Reading a nanobody interface on LuxU

The surface covered by this nanobody is a helical face of LuxU, a phosphorelay protein from Vibrio. Leucines, isoleucines and phenylalanines form a nonpolar patch there, accompanied by glutamates and a cluster of serines.

Target sequence: MELINKNKIAHLAQEIGEENVPILLDIFLSELSAYTQKLADQNLPDKIEYLKDISHALKSSAASFGADKLCAKAVDIDSKGKANCIFDEAEEVAAMRALIEETHRCYCHLMD

Starting nanobody: EVQLVESGGGLVQAGGSLRLSCVASGIDIGDYPLAWYRQPPGNERDWVATIYKSRILYADSVKGRFTVSRDNAKNTLYLQMNSLEPEDTATYYCWDFANGIWGQGTLVTVSS

The predicted pose of the binder on its target:
Amino acid sequence: MELINKNKIAHLAQEIGEENVPILLDIFLSELSAYTQKLADQNLPDKIEYLKDISHALKSSAASFGADKLCAKAVDIDSKGKANCIFDEAEEVAAMRALIEETHRCYCHLMD
Amino acid sequence: EVQLVESGGGLVQAGGSLRLSCVASGIDIGDYPLAWYRQPPGNERDWVATIYKSRILYADSVKGRFTVSRDNAKNTLYLQMNSLEPEDTATYYCWDFANGIWGQGTLVTVSS
């Protein structure tokens, strides 16, 4: 499974124009940065609830931009949340943070 | 199951206005990019507009005449079409980038 599906980015560029793709990606990347900042915030009162919330949103946004690994992780967390599974908070937060940061970095390199 | 249902099409005189609706189920329209496309009779589908978060992008052919909005409480995407021209005659579709889902479409006919 690829971190980023470049064919999906190319298809988006063909549909809406190459000049519009960076505009949408900048929004997505800003959201990713906000998620990692919140997950790192020691004062966030319920990191698992936040993790579930962003995973629900990421299922769709990551899929839209071809972030396939991030999408798969978001689907996994959203499914577990809906099934009321017990989470290892430290493990799940660290895994999601690491994946979001790696994904963000990869898109930044593509836009260079 | 993700479903998109367009409505609001009809026959209108040139210079007139119509408001199209796209009601979504199985997804939260506030979370990821959605688009309007149109297919003129005998032609391929053309991109019309995309909304993602607070950003809205328009094709040059509709700028200044068409406006996209959404109502998250009703899970509905809108297309307000003003100053309609016969060239705007088409079946209009909403599109979900994340799931690759089209609605059934709604026909807009603009008579001269």
């Amino acid at each position: 499974m690829e971190l980023i599906n470049k064919n999906k980015i190319a298809h988006l560029a063909q549909e809406i124009g190459e000049e519009n793709v960076p505009i949408l990606l900048d929004i997505f990347l800003s959201e990713l940065s906000a998620y990692t900042q919140k997950l790192a915030d020691q004062n966030l009162p319920d990191k698992i609830e936040y993790l579930k919330d962003i995973s629900h949103a990421l299922k769709s946004s990551a899929a839209s931009f071809g972030a396939d690994k991030l999408c798969a992780k978001a689907v996994d967390i959203d499914s577990k949340g809906k099934a009321n599974c017990i989470f290892d908070e430290a493990e799940e937060v660290a895994a999601m943070r690491a994946l979001i940061e790696e994904t963000h970095r990869c898109y930044c390199h593509l836009m260079d | 199951e993700v479903q998109l249902v367009e409505s609001g099409g009809g026959l209108v005189q040139a210079g007139g206005s119509l408001r199209l609706s796209c009601v979504a189920s199985g997804i939260d329209i506030g979370d990821y990019p959605l688009a309007w496309y149109r297919q003129p009779p005998g032609n391929e589908r053309d991109w019309v507009a995309t909304i993602y978060k607070s950003r809205i992008l328009y094709a040059d052919s509709v700028k200044g005449r068409f406006t996209v909005s959404r109502d998250n409480a009703k899970n509905t995407l809108y297309l307000q079409m003003n100053s309609l021209e016969p060239e705007d005659t088409a079946t209009y579709y909403c599109w979900d980038f994340a799931n690759g889902i089209w609605g059934q479409g709604t026909l807009v006919t603009v008579s001269s």

Numbering is sequential along each chain and follows no antibody scheme. Initially, the binder's CDR2 covers target residues from Asn20 to Glu31, CDR1 and CDR3 meet the stretch around target Ser60 and Ser64, and the framework touches target Glu15 and Ile16. Each mutant is made from, and compared with, the best design so far, called the incumbent. Every structure here, and every gain, loss or tie, is estimated by computation and has not been measured.

1. R55Y/F97Y reduces predicted binding. In CDR2, Arg55 lies against target Ile23 and Ile27, whereas tyrosine reaches only Ile27. In CDR3, Tyr97 keeps the phenylalanine's contact with target Leu12, adding contact with Ser64 and a backbone hydrogen bond to Lys8. The loss at Ile23 may outweigh these additions, but the two effects cannot be separated. The starting design remains the incumbent.

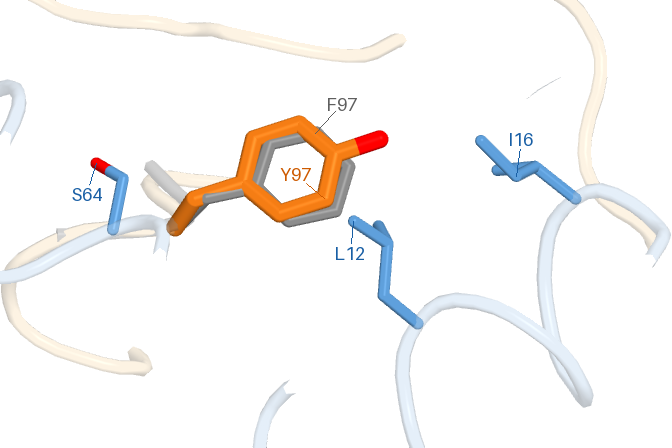
F97Y beside target Leu12, Ile16 and Ser64, with the old side chain gray, the new one orange and target residues blue. The close-ups each come from a single predicted structure, whose polar contacts are dashed; only those that persist from model to model count as bonds in the text.

2. D28Y/L57V comes out behind in the prediction. Binder Asp28 only grazes target His56, and tyrosine finds no stable partner. Binder Leu57 rests on target Asn20, Ile23 and Leu24, while the shorter valine meets Ile27 instead. The nanobody shifts, and its Tyr37 loses a hydrogen bond to target Glu15. Leucine's reach may help hold the original placement.

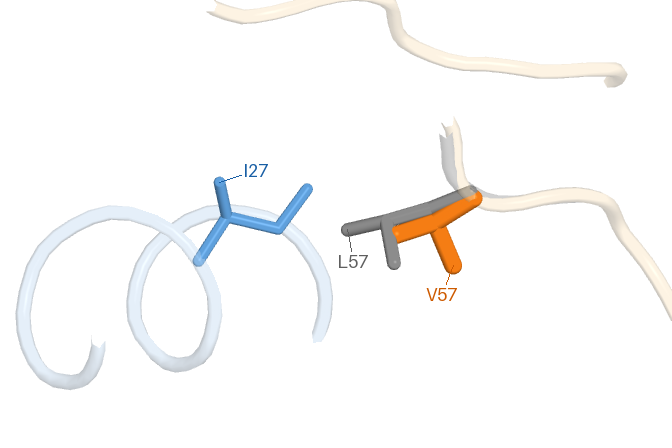
L57V near target Ile27, with the old binder laid onto the new pose.

3. K53R is expected to hurt binding. Like lysine, this CDR2 arginine touches target Ile27 and Glu31, and it also forms a salt bridge with the glutamate. Elsewhere, binder Ala98 loses its backbone hydrogen bond to target Ser64. An attractive local charge pair may thus carry a cost in another loop.

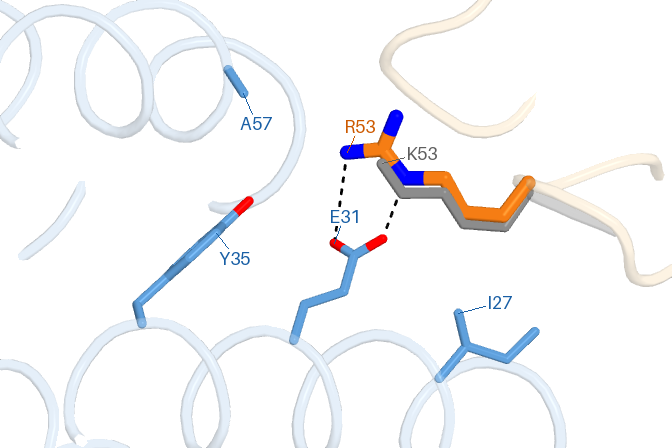
K53R with target Ile27, Glu31, Tyr35 and Ala57.

4. A98F is computed to be strongly unfavorable. Ala98 in CDR3 sits against target Ser60 and makes a backbone hydrogen bond to Ser64. Phenylalanine spreads over target Ser60, Ser61, Ser64 and Phe65, but that bond disappears and the binder moves. Its Pro33 leaves target Ser64 and Phe65, and its Tyr52 leaves target Phe28. The ring probably takes room that its neighbors need.

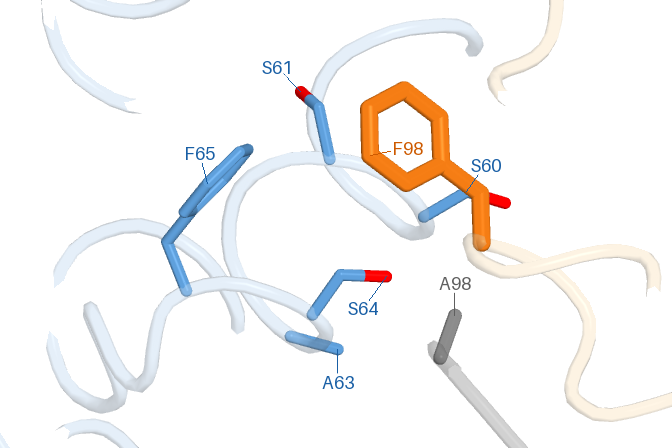
A98F among target Ser60, Ser61, Ala63, Ser64 and Phe65.

5. With P33L, predicted binding is improved. This CDR1 leucine retains proline's contacts with target Ser64 and Phe65 and extends to Leu12, plausibly filling nonpolar space more fully. Binder Asp31 gains a backbone hydrogen bond to target Ser60, although binder Ala98 loses its bond to Ser64. This mutant becomes the incumbent.

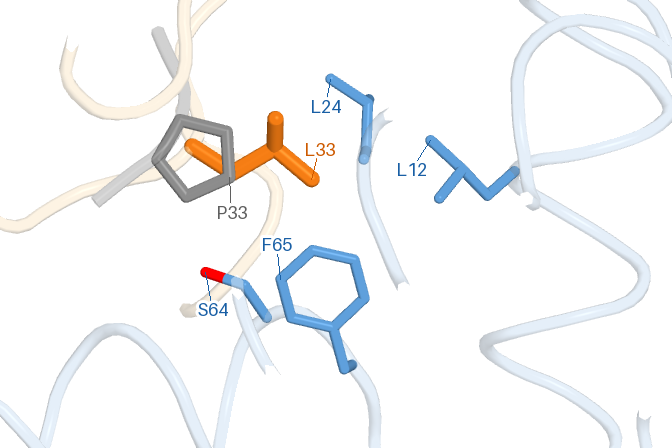
P33L with target Leu12, Leu24, Ser64 and Phe65.

6. D31I/L33D falls far behind in the prediction. In the incumbent, Asp31 touches target Ala57 and bonds to Ser60, while Leu33 meets target Leu12, Ser64 and Phe65. The mutant cannot be placed reliably, so its contacts are unknown. Putting a carboxylate among nonpolar groups is a likely penalty, though the isoleucine may also contribute.

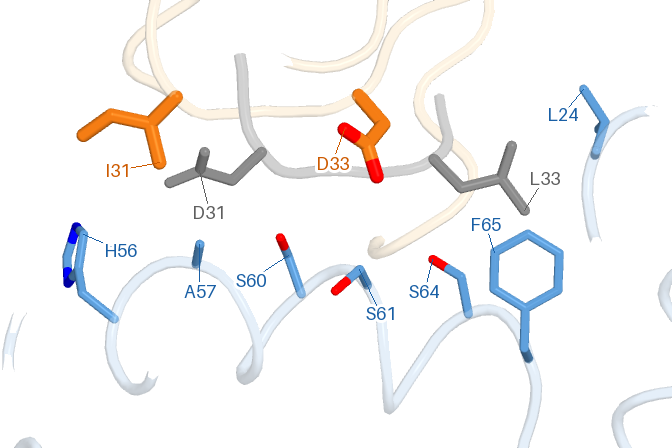
D31I/L33D with target residues including Ala57, Ser60, Ser64 and Phe65.

7. Y32E/G100E is expected to help binding. Binder Tyr32 simply leans on target Ser60, whereas glutamate forms a hydrogen bond with it. In CDR3, Gly100 has no lasting contact, but Glu100 makes a salt bridge with target Lys8. Binder Asp31 gives up its bond to Ser60. Both new carboxylates find suitable partners, so neither earns sole credit. The incumbent now carries Y32E/P33L/G100E.

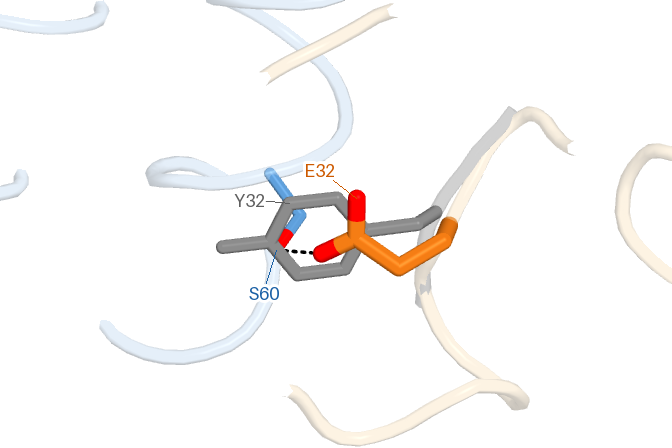
Y32E next to target Ser60.

8. Y52H sharply reduces predicted binding. The incumbent's Tyr52, in CDR2, contacts target Ile27, Phe28, Ser61 and Phe65 and hydrogen-bonds to Glu31. Histidine preserves the bond but no longer reaches Phe28 or Ser61, and binder Leu33 parts from target Leu12. This suggests that tyrosine's larger, less polar ring supplies something the hydrogen bond cannot replace.

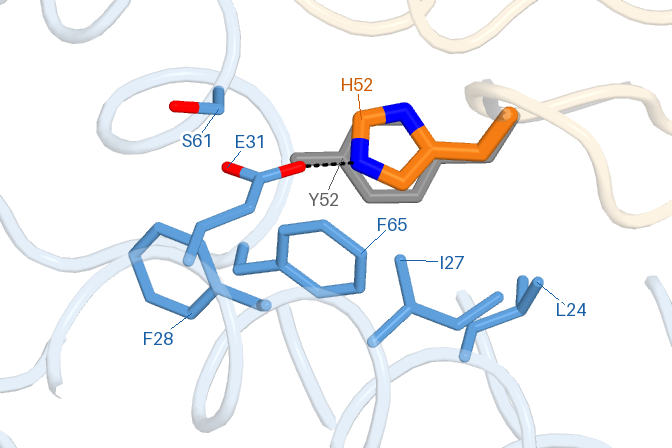
Y52H among target Ile27, Phe28, Glu31, Ser61 and Phe65.

9. For L33N/E100Y, the computed effect is very unfavorable. Binder Asn33 keeps target Ser64 but loses leucine's nonpolar partners, Leu12 and Phe65. Binder Tyr100 exchanges the salt bridge with target Lys8 for packing and a hydrogen bond at His11. Asparagine is close to leucine in size, which makes its polarity a suspect, but the missing charge pair could matter too.

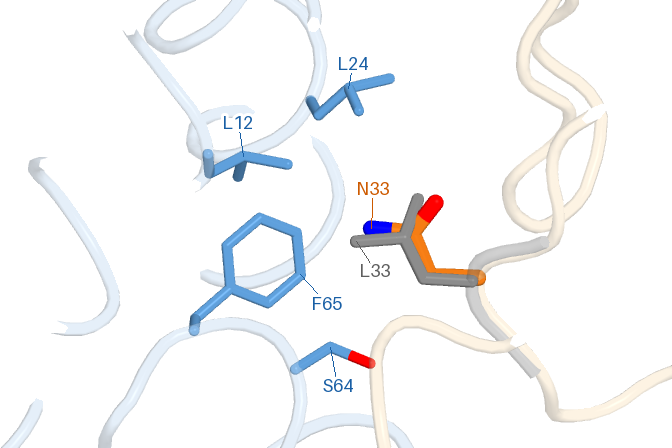
L33N with target Leu12, Leu24, Ser64 and Phe65.

10. L57I/E100D comes out behind the incumbent in the prediction. Binder Ile57 touches target Asn20, Ile23 and Leu24, just as leucine does. Binder Asp100, one methylene shorter than glutamate, loses the salt bridge to target Lys8 and finds no steady replacement. Insufficient reach is the simpler explanation, although a cost from isoleucine's different branching is not excluded.

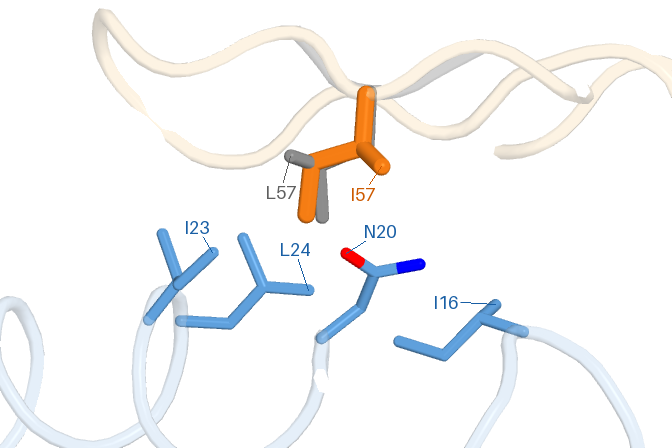
L57I beside target Ile16, Asn20, Ile23 and Leu24.

11. D31F leaves predicted binding essentially unchanged. The CDR1 phenylalanine keeps aspartate's contact with target Ala57 and adds His56. Among changes elsewhere, binder Leu33 gains a backbone hydrogen bond to target Ser64, while binder Glu100 loses its bridge to Lys8. Gains and losses may cancel, and the substitution is not carried forward.

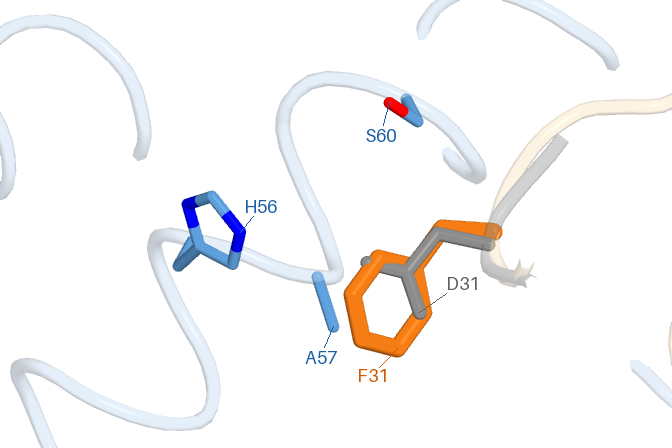
D31F near target His56, Ala57 and Ser60.

12. L33Y is expected to hurt binding greatly. The tyrosine abandons leucine's contacts with target Leu12 and Ser64, lying instead against Ile27, Phe28, Ser61 and Phe65 and bonding to the Phe28 backbone. These are the packing partners of binder Tyr52, which now loses Phe28 and Phe65. The two rings appear to compete for one patch.

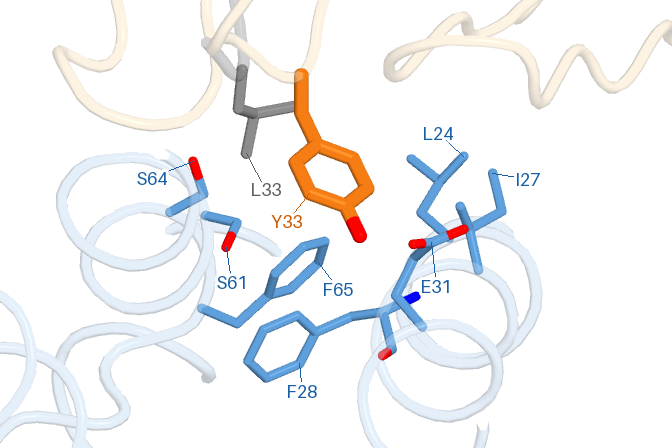
L33Y among target Ile27, Phe28, Ser61, Ser64 and Phe65.

13. Predicted binding is much reduced by Y52D/R55I. Of tyrosine's partners, binder Asp52 retains only target Ile27. Binder Ile55 also touches Ile27 but lacks arginine's contact with Ile23. CDR2 therefore covers less nonpolar surface, and the aspartate may additionally be repelled by target Glu31. How the loss divides between the substitutions is unknown.

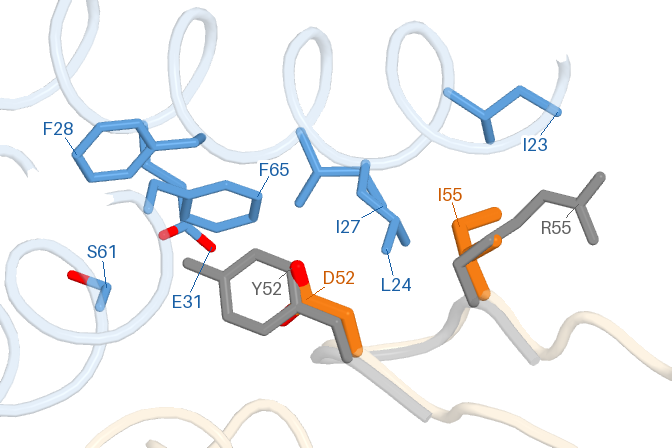
Y52D/R55I with target Ile23, Ile27, Phe28, Glu31 and Phe65.

14. The prediction puts E32S/Y52N far behind. Binder Ser32 only brushes target Ser60, where glutamate makes a hydrogen bond, and binder Asn52 keeps just a marginal contact with target Ile27. Neighboring Lys53 also comes away from target Ile27 and Glu31. Both replacements can form hydrogen bonds, but they seem too short to reach the old partners.

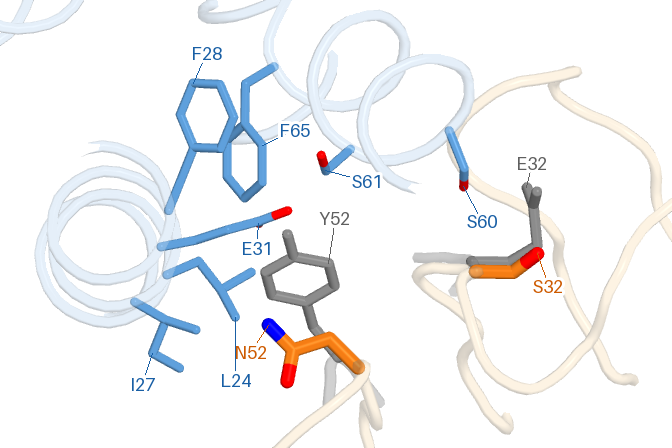
E32S/Y52N with target Ile27, Phe28, Glu31, Ser60 and Phe65.

15. Y52K/E100R is computed to be highly unfavorable. The nanobody adopts a different pose, with Lys52 touching target Ile27 and forming a salt bridge to Glu31. Binder Arg100 pairs with target Glu15, touches Leu12 and bonds to Ser64. These interactions apparently cannot repay the loss of tyrosine's packing against target Phe28 and Phe65 and of glutamate's bridge to Lys8.

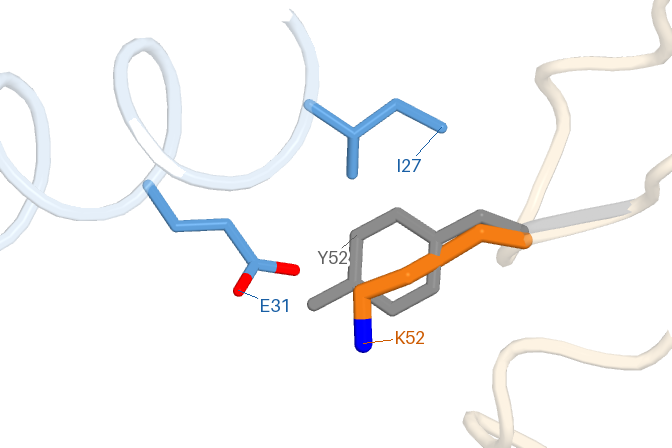
Y52K near target Ile27 and Glu31, with the old binder laid onto the new pose.

16. K53R/F97W comes out ahead in the prediction. Binder Arg53 maintains the salt bridge to target Glu31 that lysine makes in the incumbent. Binder Trp97 preserves phenylalanine's interactions with target Lys8, Leu12 and Ser64, and its broader ring also covers His11 and Glu15. Backbone hydrogen bonds return from binder Asp31 and Ala98 to target Ser60 and Ser64, respectively, though binder Tyr52 loses target Phe28. Tryptophan is the likelier source of the gain, since K53R alone is unfavorable in mutant 3, albeit in a different background. Both substitutions enter the incumbent.

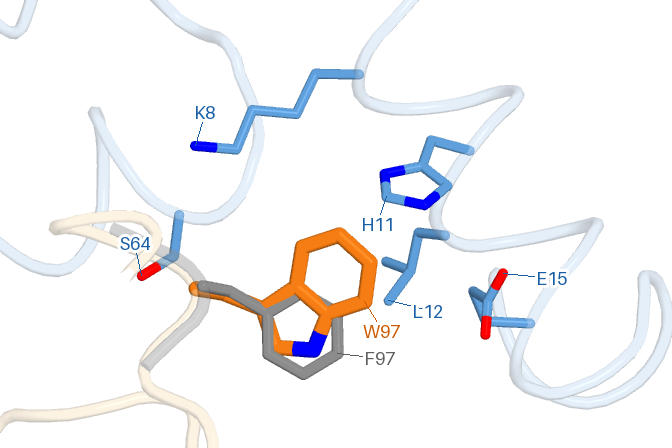
F97W among target Lys8, His11, Leu12, Glu15 and Ser64.

17. L57S reduces predicted binding. The binder's serine makes a hydrogen bond to target Asn20 but gives up leucine's packing against Asn20, Ile23 and Leu24. Binder Arg55 picks up a contact with Leu24. A polar bond that must compete with water is probably poor compensation for the lost nonpolar coverage.

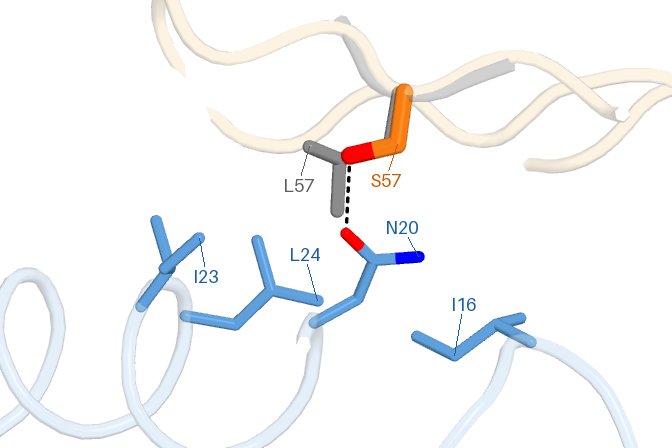
L57S beside target Ile16, Asn20, Ile23 and Leu24.

18. E32P/L33Y is expected to hurt binding severely. Binder Pro32 lacks glutamate's hydrogen bond to target Ser60, and adjacent Asp31 loses its backbone bond to the same serine. Binder Tyr33 keeps leucine's contacts with target Ser64 and Phe65 and adds Leu12 and Leu24, so its own contacts do not explain the decline. Proline may distort CDR1, and tyrosine may be too bulky, as mutant 12 suggests.

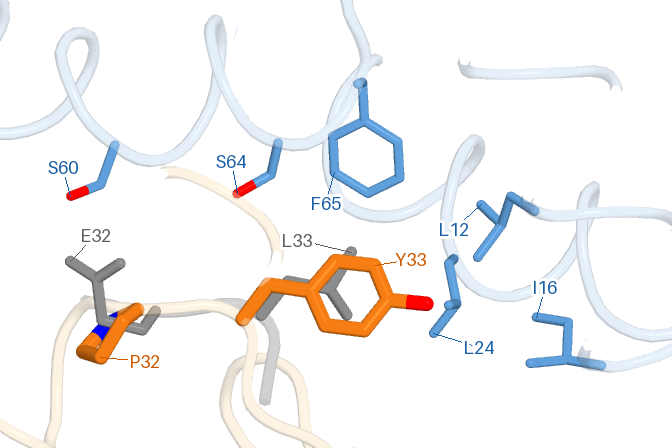
E32P/L33Y with target Leu12, Leu24, Ser60, Ser64 and Phe65.

The best design overall is mutant 16, which carries Y32E/P33L/K53R/F97W/G100E. Its predicted binding is greatly improved over the start, and its interface is modeled with confidence.

Final nanobody: EVQLVESGGGLVQAGGSLRLSCVASGIDIGDELLAWYRQPPGNERDWVATIYRSRILYADSVKGRFTVSRDNAKNTLYLQMNSLEPEDTATYYCWDWANEIWGQGTLVTVSS

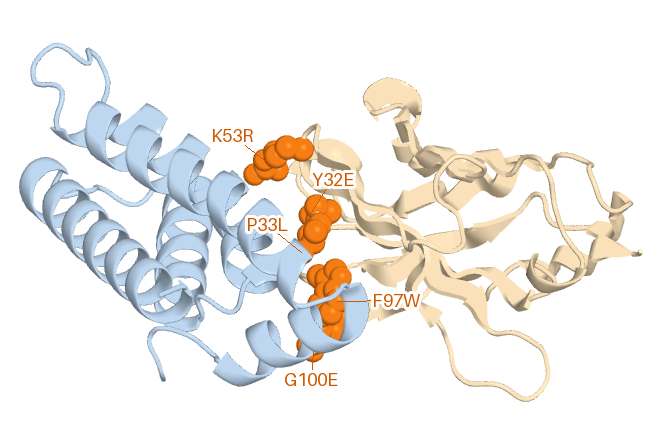
The final complex, with the target pale blue, the binder pale orange and side chains that differ from the start as orange spheres.

On this face of LuxU, the predictions favor well-fitted nonpolar packing supported by polar side chains of sufficient reach. They prefer tyrosine at binder position 52, against target Ile27 and Phe65 and bonded to Glu31. They favor leucine at binder position 33, beside target Ser64 and Phe65, and at binder position 57, over target Ile23 and Leu24. In CDR3, a broad tryptophan at 97 appears to suit target His11, Leu12 and Glu15, while a small alanine at 98 leaves room beside the serines.

Around that core, the favored binder has Glu32 for target Ser60, Glu100 for target Lys8, a positive residue at 53 for target Glu31, and the long Arg55 across target Ile23 and Ile27. These preferences, like that for tryptophan, rest mostly on paired substitutions and are less certain. Binder position 31 tolerates either aspartate or phenylalanine. The predictions argue against bulky rings at 33 or 98, smaller polar or charged replacements at 33, 52 or 57, and shortening either glutamate. A new hydrogen bond or salt bridge is not expected to help when it comes at the price of the core packing.